# Redesigning a minibinder against a Crepidotus variabilis serine protease inhibitor

The target is a serine protease inhibitor from Crepidotus variabilis.

Target sequence: MAPLPDGRYIIQSVSAKKFIGRSPREDLSLNPKRVMLLPEGIRAPFFEVKSSGSGYKILAGGNPTAEFDRSLWAILLDRPPAEEWKIQAIPQSGPNRYIITKPNGFEGWVLPLDDPETQIAVRPLIIGPSEPPFYPPNQLWEIRPYN

Starting binder: MKTKDEIIEELTEKAESIEDAKKLKDMLKDLKEYLEVLKKYPGKGFKSEEEREERVSKYFKEFLEIIKEHVKNSNFTEEEKNEFYKIIDEAMKQ

The two are predicted to dock like this:
């Protein structure tokens, strides 16, 4: 369908109705940084979304994102390698609703808990066995241009 | 012929015998939870219950493929890996 153009975006959890991003209070190490549910009242940080191969690189705070140990991280030192995410519109769930998955189309971004600072998980998605498929709201993302 | 629950239990028992299998154990717990969702979700838009059940089985097998890929890329011994492959591959044939 229509791909996202390259650009800056804000990403919001459909279930929690809160933005996600890197913590505003990270240590200064070069270790991977969490991508997490942000508390209310924080100005939404942007993600850079760039076409790459058949998918997208998604950068948080200028650093590419990847899955490590079943969680979503911003990678400062190229380990693990950046993911080429698949971003798929889910129009049956409403406008601007997406799933974000690994290239396999099955493992993707999940908000496991609605608590502030919960790190985004990367897990096999729950896919409701219906036609068309349904996705629980904690696996659905609203993606809007950053302005 | 093994049920989906029996397949998960057999894989879980094998994973318990392996020292460094935390990620695999977590994935198997996720699969068990997902199976419960698949069983309880009524599903709509199918022509028949058989079509719905085929979709459920497809999703279960897709999850097993993810587990198999994890096992393939793990530090488990070849003997340990082969035990998992045997269970998963047999489940794929059902």
């Amino acid at each position: 369908m229509a791909p996202l153009p390259d650009g800056r975006y804000i990403i919001q959890s459909v279930s929690a109705k809160k933005f996600i991003g890197r913590s505003p209070r990270e240590d200064l190490s070069l270790n991977p940084k969490r991508v997490m549910l942000l508390p209310e009242g924080i100005r939404a940080p942007f993600f850079e979304v760039k076409s790459s191969g058949s998918g997208y690189k998604i950068l948080a705070g200028g650093n590419p994102t990847a899955e490590f140990d079943r969680s979503l991280w911003a990678i400062l030192l190229d380990r693990p390698p950046a993911e080429e995410w698949k971003i798929q519109a889910i129009p049956q769930s409403g406008p601007n609703r997406y799933i974000i998955t690994k290239p396999n189309g099955f493992e993707g971004w999940v908000l496991p808990l609605d608590d502030p600072e919960t790190q985004i998980a990367v897990r096999p998605l729950i896919i409701g066995p219906s036609e068309p498929p349904f996705y629980p709201p904690n696996q659905l993302w609203e993606i809007r241009p950053y302005n | 012929m093994k049920t989906k629950d029996e397949i998960i239990e057999e894989l879980t028992e094998k994973a318990e015998s392996i020292e460094d299998a935390k990620k695999l154990k977590d994935m198997l717990k996720d699969l068990k939870e997902y199976l419960e969702v698949l069983k309880k979700y009524p599903g709509k838009g199918f022509k028949s219950e058989e079509e719905r059940e085929e979709r459920v089985s497809k999703y279960f097998k897709e999850f097993l493929e993810i587990i198999k890929e994890h096992v393939k890329n793990s530090n488990f011994t070849e003997e340990e890996k082969n035990e998992f492959y045997k269970i998963i591959d047999e489940a794929m044939k059902q």

All structures here are computed, so read every effect on binding as a prediction, not a measurement.

1. Introduce L38K and R52G into the binder and what you get is a large predicted decline in binding. In the starting design, L38 on helix 2 rests against the target's loop residue P129, which R52 on helix 3 only grazes. The mutant has no reliable placement on the target. Lysine brings a charge to a nonpolar contact and glycine tends to loosen a helix, so either could be responsible. The starting sequence remains the working design.

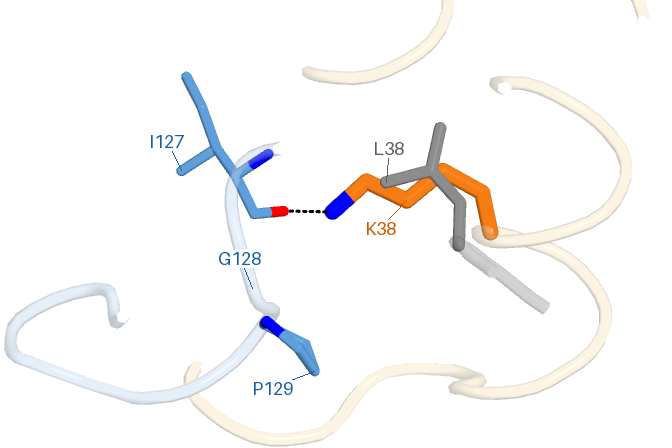
L38K near the target's I127, G128 and P129, with the old side chain in gray, the new one in orange and target residues in blue. Throughout, dashed lines are the polar contacts of just the one model drawn; some don't hold up in repeat predictions, and the text doesn't count them.

2. The D26E and Y34L variant, modelled in complex with the target, is seemingly a far weaker binder. Both positions are on helix 2. D26 only brushes the target's R70, while Y34 lies against the target's F106 and I126 and hydrogen-bonds to the backbone of its I127. Leucine cannot make that bond, but with paired replacements and no dependable pose, the cause stays open. Neither is kept.

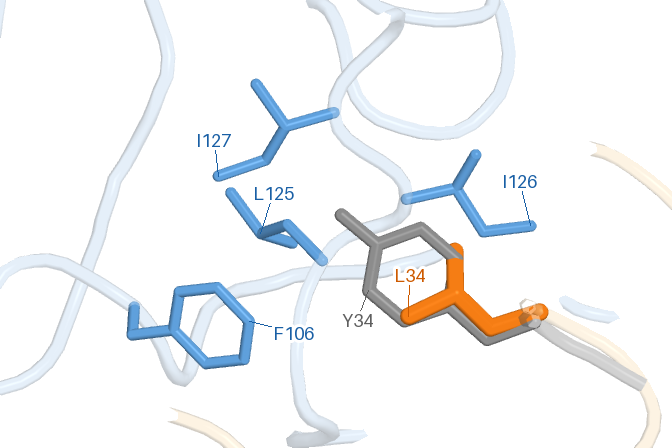
Y34L overlaid on the earlier design's pose, with the target's F106, L125, I126 and I127.

3. Y34F in the binder, when compared with the working design, produces much looser predicted binding. Phenylalanine keeps the ring and lacks only the hydroxyl, yet the complex no longer settles into a credible arrangement. This suggests that the ring, in this design, relies on its hydrogen bond to the target's I127 backbone. Y34 stays.

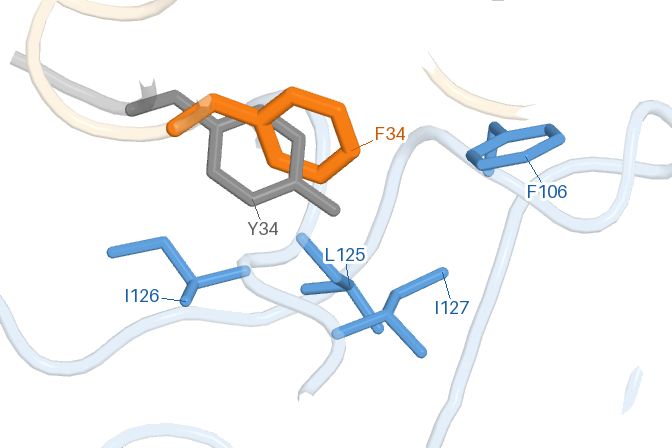
Y34F beside the target's F106, L125, I126 and I127.

4. Make Y34W and R55K together and the result is a steep fall in predicted binding. R55, on helix 3, leans on the target's P129, hydrogen-bonds to the backbone of its S130 and forms a salt bridge with its E131. Lysine keeps the charge but lacks arginine's broad hydrogen-bonding head, while tryptophan is bulkier than tyrosine. Either might spoil the fit, and the mutant's position is too uncertain to tell. Both are dropped.

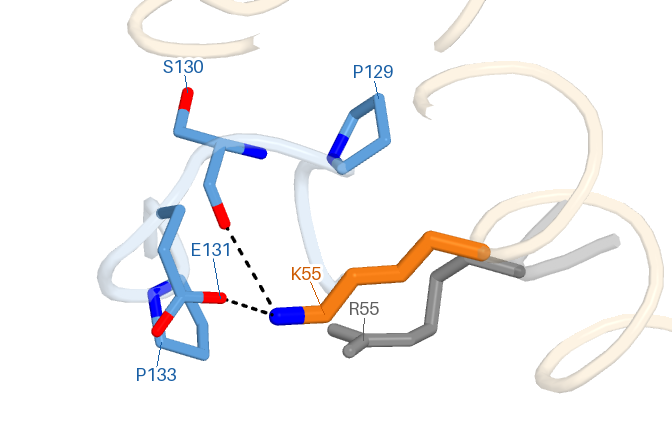
R55K with the target's P129, S130, E131 and P133.

5. Modelled with the target, the K23Q and R55N variant appears to bind far more weakly. K23, on helix 2, lies against the target's R70 and pairs with its E67, while R55 pairs with its E131. Neutral amides can form neither salt bridge, which may be why no convincing complex emerges. The working design is unchanged.

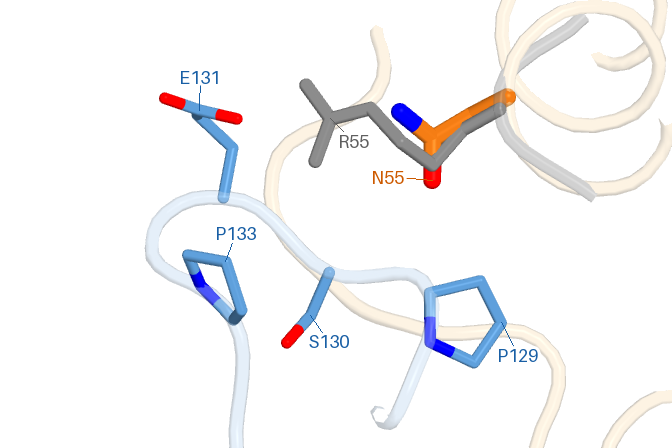
R55N overlaid on the earlier design's pose, with the target's P129, S130, E131 and P133.

6. Y41L with V56R, set against the working design, gives much looser computed binding. Y41, in the loop after helix 2, covers the target's G128, P129 and F134, and V56 on helix 3 also meets that proline. The mutant cannot be placed with confidence. A smaller cover and a long, charged neighbor could each disturb the nonpolar enclosure around the proline, and neither is adopted.

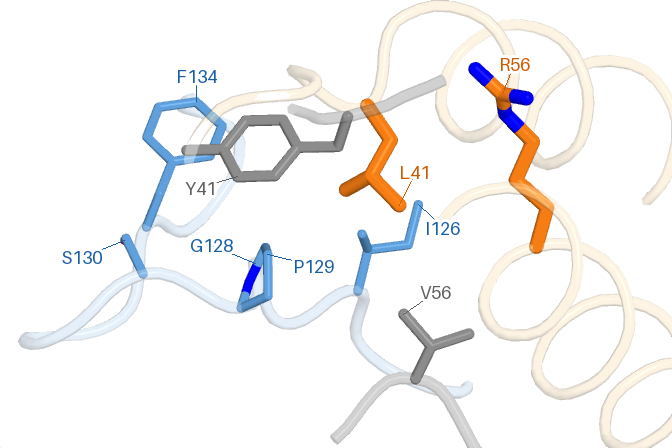
Y41L and V56R around the target's I126, G128, P129, S130 and F134.

7. Introduce K44E and predicted binding drops sharply. This binder loop position makes a backbone-to-backbone hydrogen bond with the target's E131. The mutant keeps it and even adds a backbone hydrogen bond to the target's S130, so lost contacts do not explain the drop. Repulsion between the new glutamate and E131 is a plausible cause. K44 is retained.

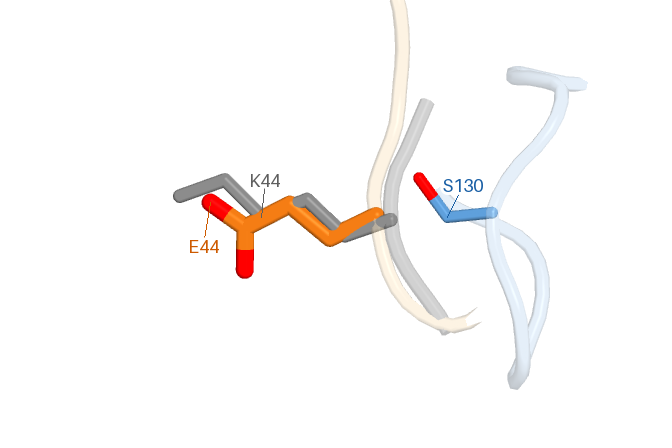
K44E next to the target's S130.

8. The R55M and E62V variant is, in the model, seemingly a much weaker binder, with no trustworthy pose. Methionine cannot reproduce R55's polar links to the target's S130 and E131. E62, on helix 3, lies against the target's F106, and valine is shorter and less comfortable in a helix. Their effects cannot be separated, and both are discarded.

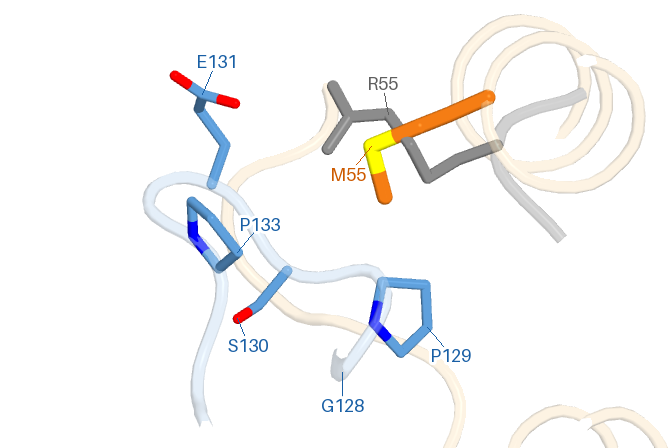
R55M with the target's G128, P129, S130, E131 and P133.

9. Compared with the working design, Y34H and Y59W produce far looser predicted binding. Y34 and helix 3's Y59 both engage the target's I127, and Y59 also touches its P129. A smaller polar ring at one site or a larger ring at the other may misfit this stretch, but the mutant has no dependable pose to inspect. Both tyrosines stay.

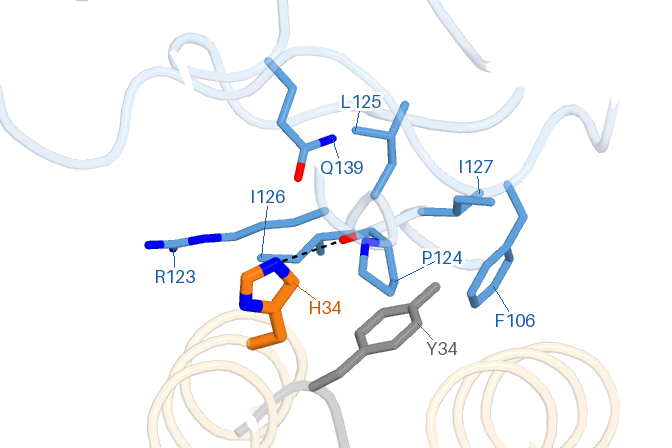
Y34H among the target's F106, R123, P124, L125, I126, I127 and Q139.

10. Swap in D5E and what you get is a predicted decline in binding. Neither residue at this helix 1 position has a lasting contact with the target. Elsewhere, the binder's F63 loses touch with the target's F106, though the contacts do not show how so distant a replacement would cause that. D5 remains.

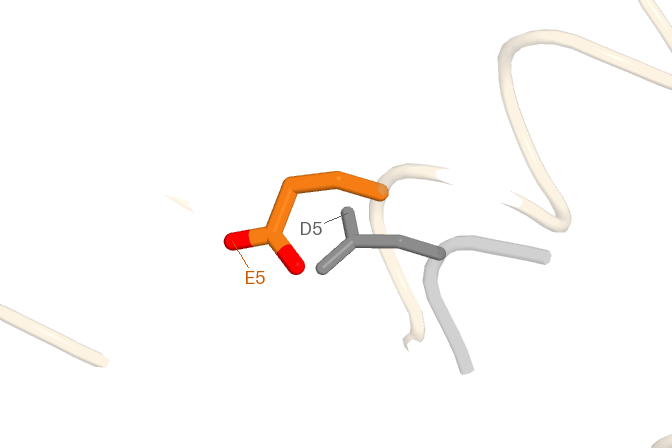
D5E, with no target residue close enough to be drawn.

11. The E62K and I66V variant, modelled on the target, is seemingly a stronger binder. On helix 3, K62 lies against the target's F106 as E62 did. V66 keeps isoleucine's contacts with the target's F106 and E107 but no longer reaches its P124. Lysine may suit the aromatic ring and the nearby acidic E107 better than glutamate does, or valine may ease crowding. Neither can be credited alone, and the pair enters the working design.

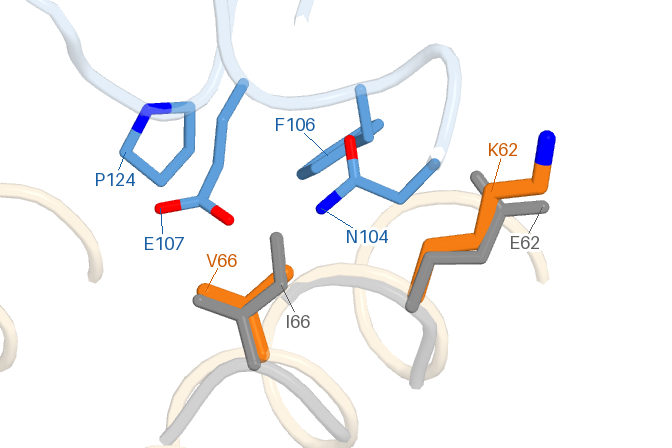
I66V and E62K with the target's N104, F106, E107 and P124.

12. D26E with K32E, compared with this new working design, produces looser predicted binding. The longer E26 forms a salt bridge with the target's R70, which D26 hardly reached. Position 32, also on helix 2, has no steady target contact before or after. The binder's K44 gains a backbone hydrogen bond to the target's S130, while Y41 slips off the target's G128. The charge reversal at 32 may outweigh the new bridge, but that is unproven. The pair is dropped.

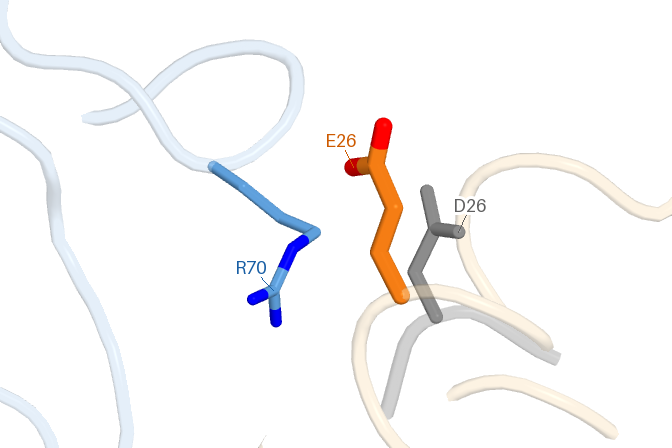
D26E beside the target's R70.

13. Introduce M27Y and the prediction is an improvement in binding. On helix 2, methionine only skims the target's R70. Tyrosine lies against both R70 and P124 of the target and hydrogen-bonds to its E107. The ring probably fills underused space while the hydroxyl finds a polar partner. Y27 joins the working design.

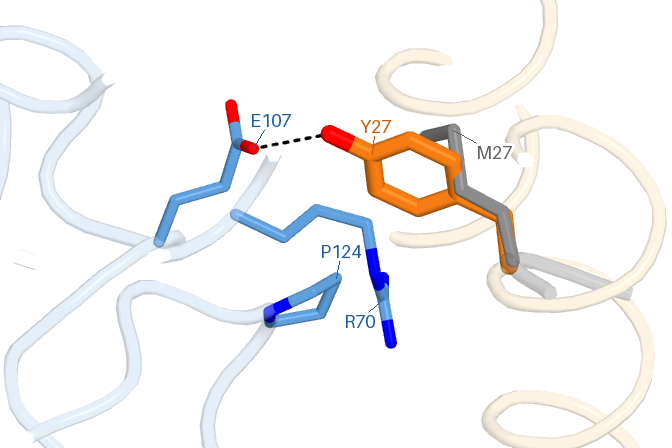
M27Y with the target's R70, E107 and P124.

14. The D26E variant, modelled on this updated background, is seemingly no different as a binder. D26 now already rests against the target's R70, and E26 adds a salt bridge to that contact. The gain may be negligible because the binder's D30 also offers this arginine a partner. D26 stays in the working design.

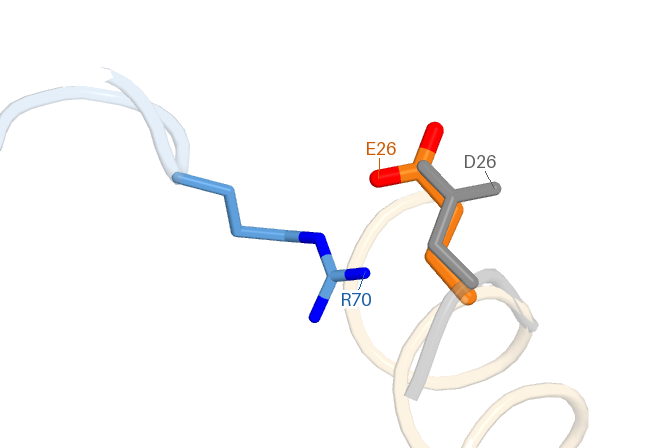
D26E and the target's R70.

15. Y34S and F63Q, measured against the working design in the model, produce much looser binding. Here Y34 contacts the target's I126 and I127, including the backbone hydrogen bond, and F63 on helix 3 sits against the target's F106 and P124. No reliable complex results. Trading both rings for smaller polar groups probably strips away too much nonpolar surface, and neither replacement is kept.

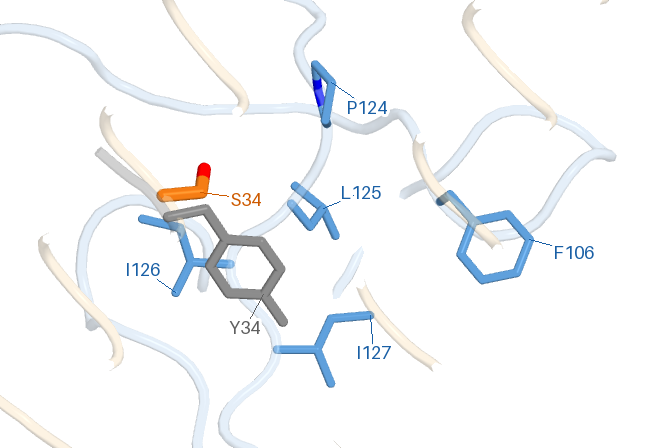
Y34S with the target's F106, P124, L125, I126 and I127.

16. Combine D26E with Y34I and what you get is a predicted improvement in binding. E26 again bridges to the target's R70. I34 gives up tyrosine's contact and hydrogen bond with the target's I127 and instead nestles against its P124, L125 and I126. The neighbors adjust: the binder's D30 gains the target's P124, F63 gains its I127, and H70 hydrogen-bonds to its E107, while Y27 loses its bond to E107 and V66 leaves F106. Since D26E alone made no real difference, isoleucine is the likely driver, perhaps helped by E26. Its branched shape seems to allow a repacking that makes the old hydrogen bond dispensable. Leucine fared very differently, but on a background without Y27, K62 and V66. Both replacements are carried forward.

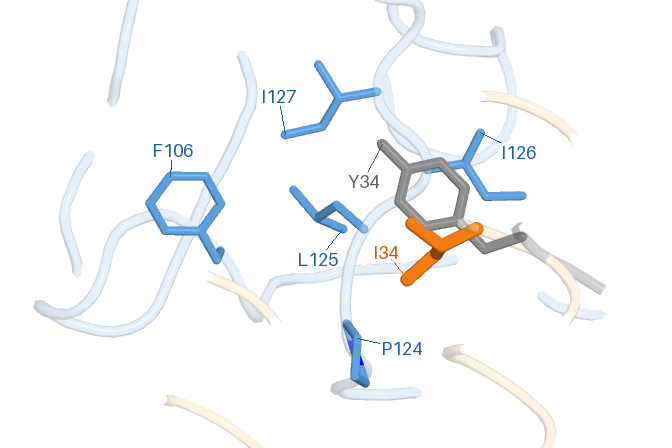
Y34I with the target's F106, P124, L125, I126 and I127.

17. The E26R and R55L variant, modelled with the target, looks like a far weaker binder and has no convincing pose. Arginine at 26 would face the like charge of the target's R70, and leucine at 55 cannot make the polar links to its S130 and E131. Either could account for the loss, so the working design stands.

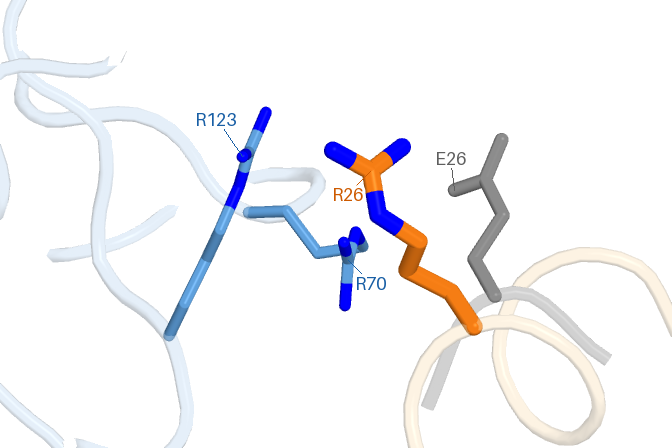
E26R overlaid on the earlier design's pose, with the target's R70 and R123.

18. Y27W and V56F, when compared with the working design, produce much looser predicted binding. W27 keeps the target's P124 but trades its R70 for E107, and F56 scarcely meets the P129 that valine sat against. The binder's Y59 gains a hydrogen bond to the target's L125 backbone, and V66 regains F106. However, I34, L38 and Y41 lose the target's L125, P129 and G128, respectively. The extra bulk, at one site or both, seems to shift the binder out of its close fit. Neither replacement is kept.

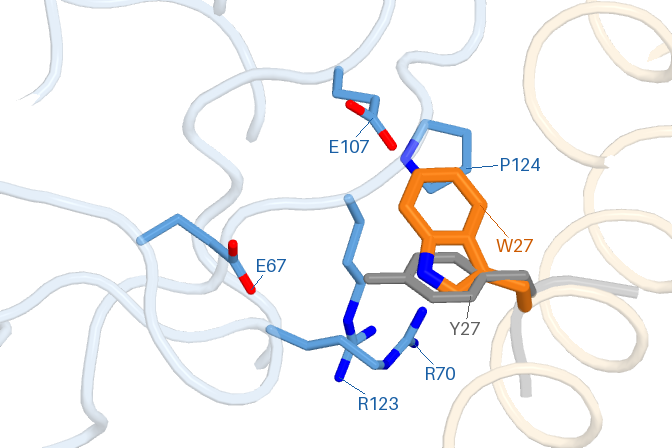
Y27W with the target's E67, R70, E107, R123 and P124.

The best design overall is mutant 16, carrying D26E, M27Y, Y34I, E62K and I66V. It is predicted to bind far better than the starting design, and its interface is modelled with confidence.

Final binder: MKTKDEIIEELTEKAESIEDAKKLKEYLKDLKEILEVLKKYPGKGFKSEEEREERVSKYFKKFLEVIKEHVKNSNFTEEEKNEFYKIIDEAMKQ

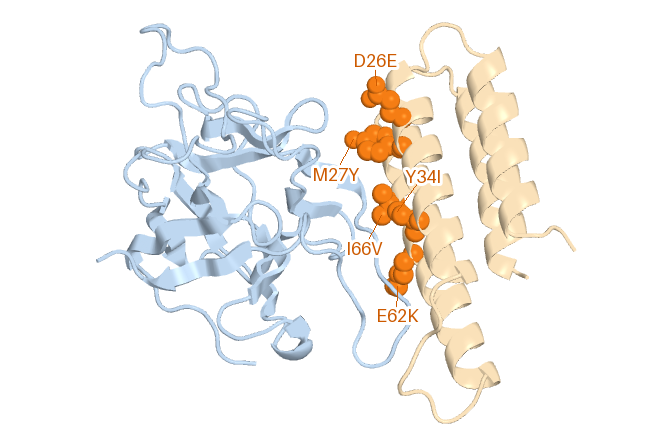
The whole final complex, with the target in pale blue, the binder in pale orange and side chains that differ from the start as orange spheres.

The predictions favor a binder that wraps the target's P124 to E131 stretch in closely fitted side chains. Branched, nonpolar I34 and V37 meet the target's I126, aromatic Y59 and F63 cover its F106 and I127, and L38, Y41, F46 and V56 surround its P129. Beside the target's E131, the models favor arginine at binder position 55 and lysine over glutamate at 44, though R55 was only ever replaced alongside another residue. Near the target's R70, they favor tyrosine at 27 with acidic residues at 26 and 30. K62 and V66 are favored as a pair by the target's F106 and E107.

The predictions argue against like charges facing the target's R70 or E131, charged or oversized residues around its P129, and smaller polar groups in place of the nonpolar core. Position 34 is especially sensitive to shape and context: the starting design does not tolerate even phenylalanine there, yet isoleucine suits the later one. An added salt bridge or hydrogen bond is not enough by itself to improve predicted binding.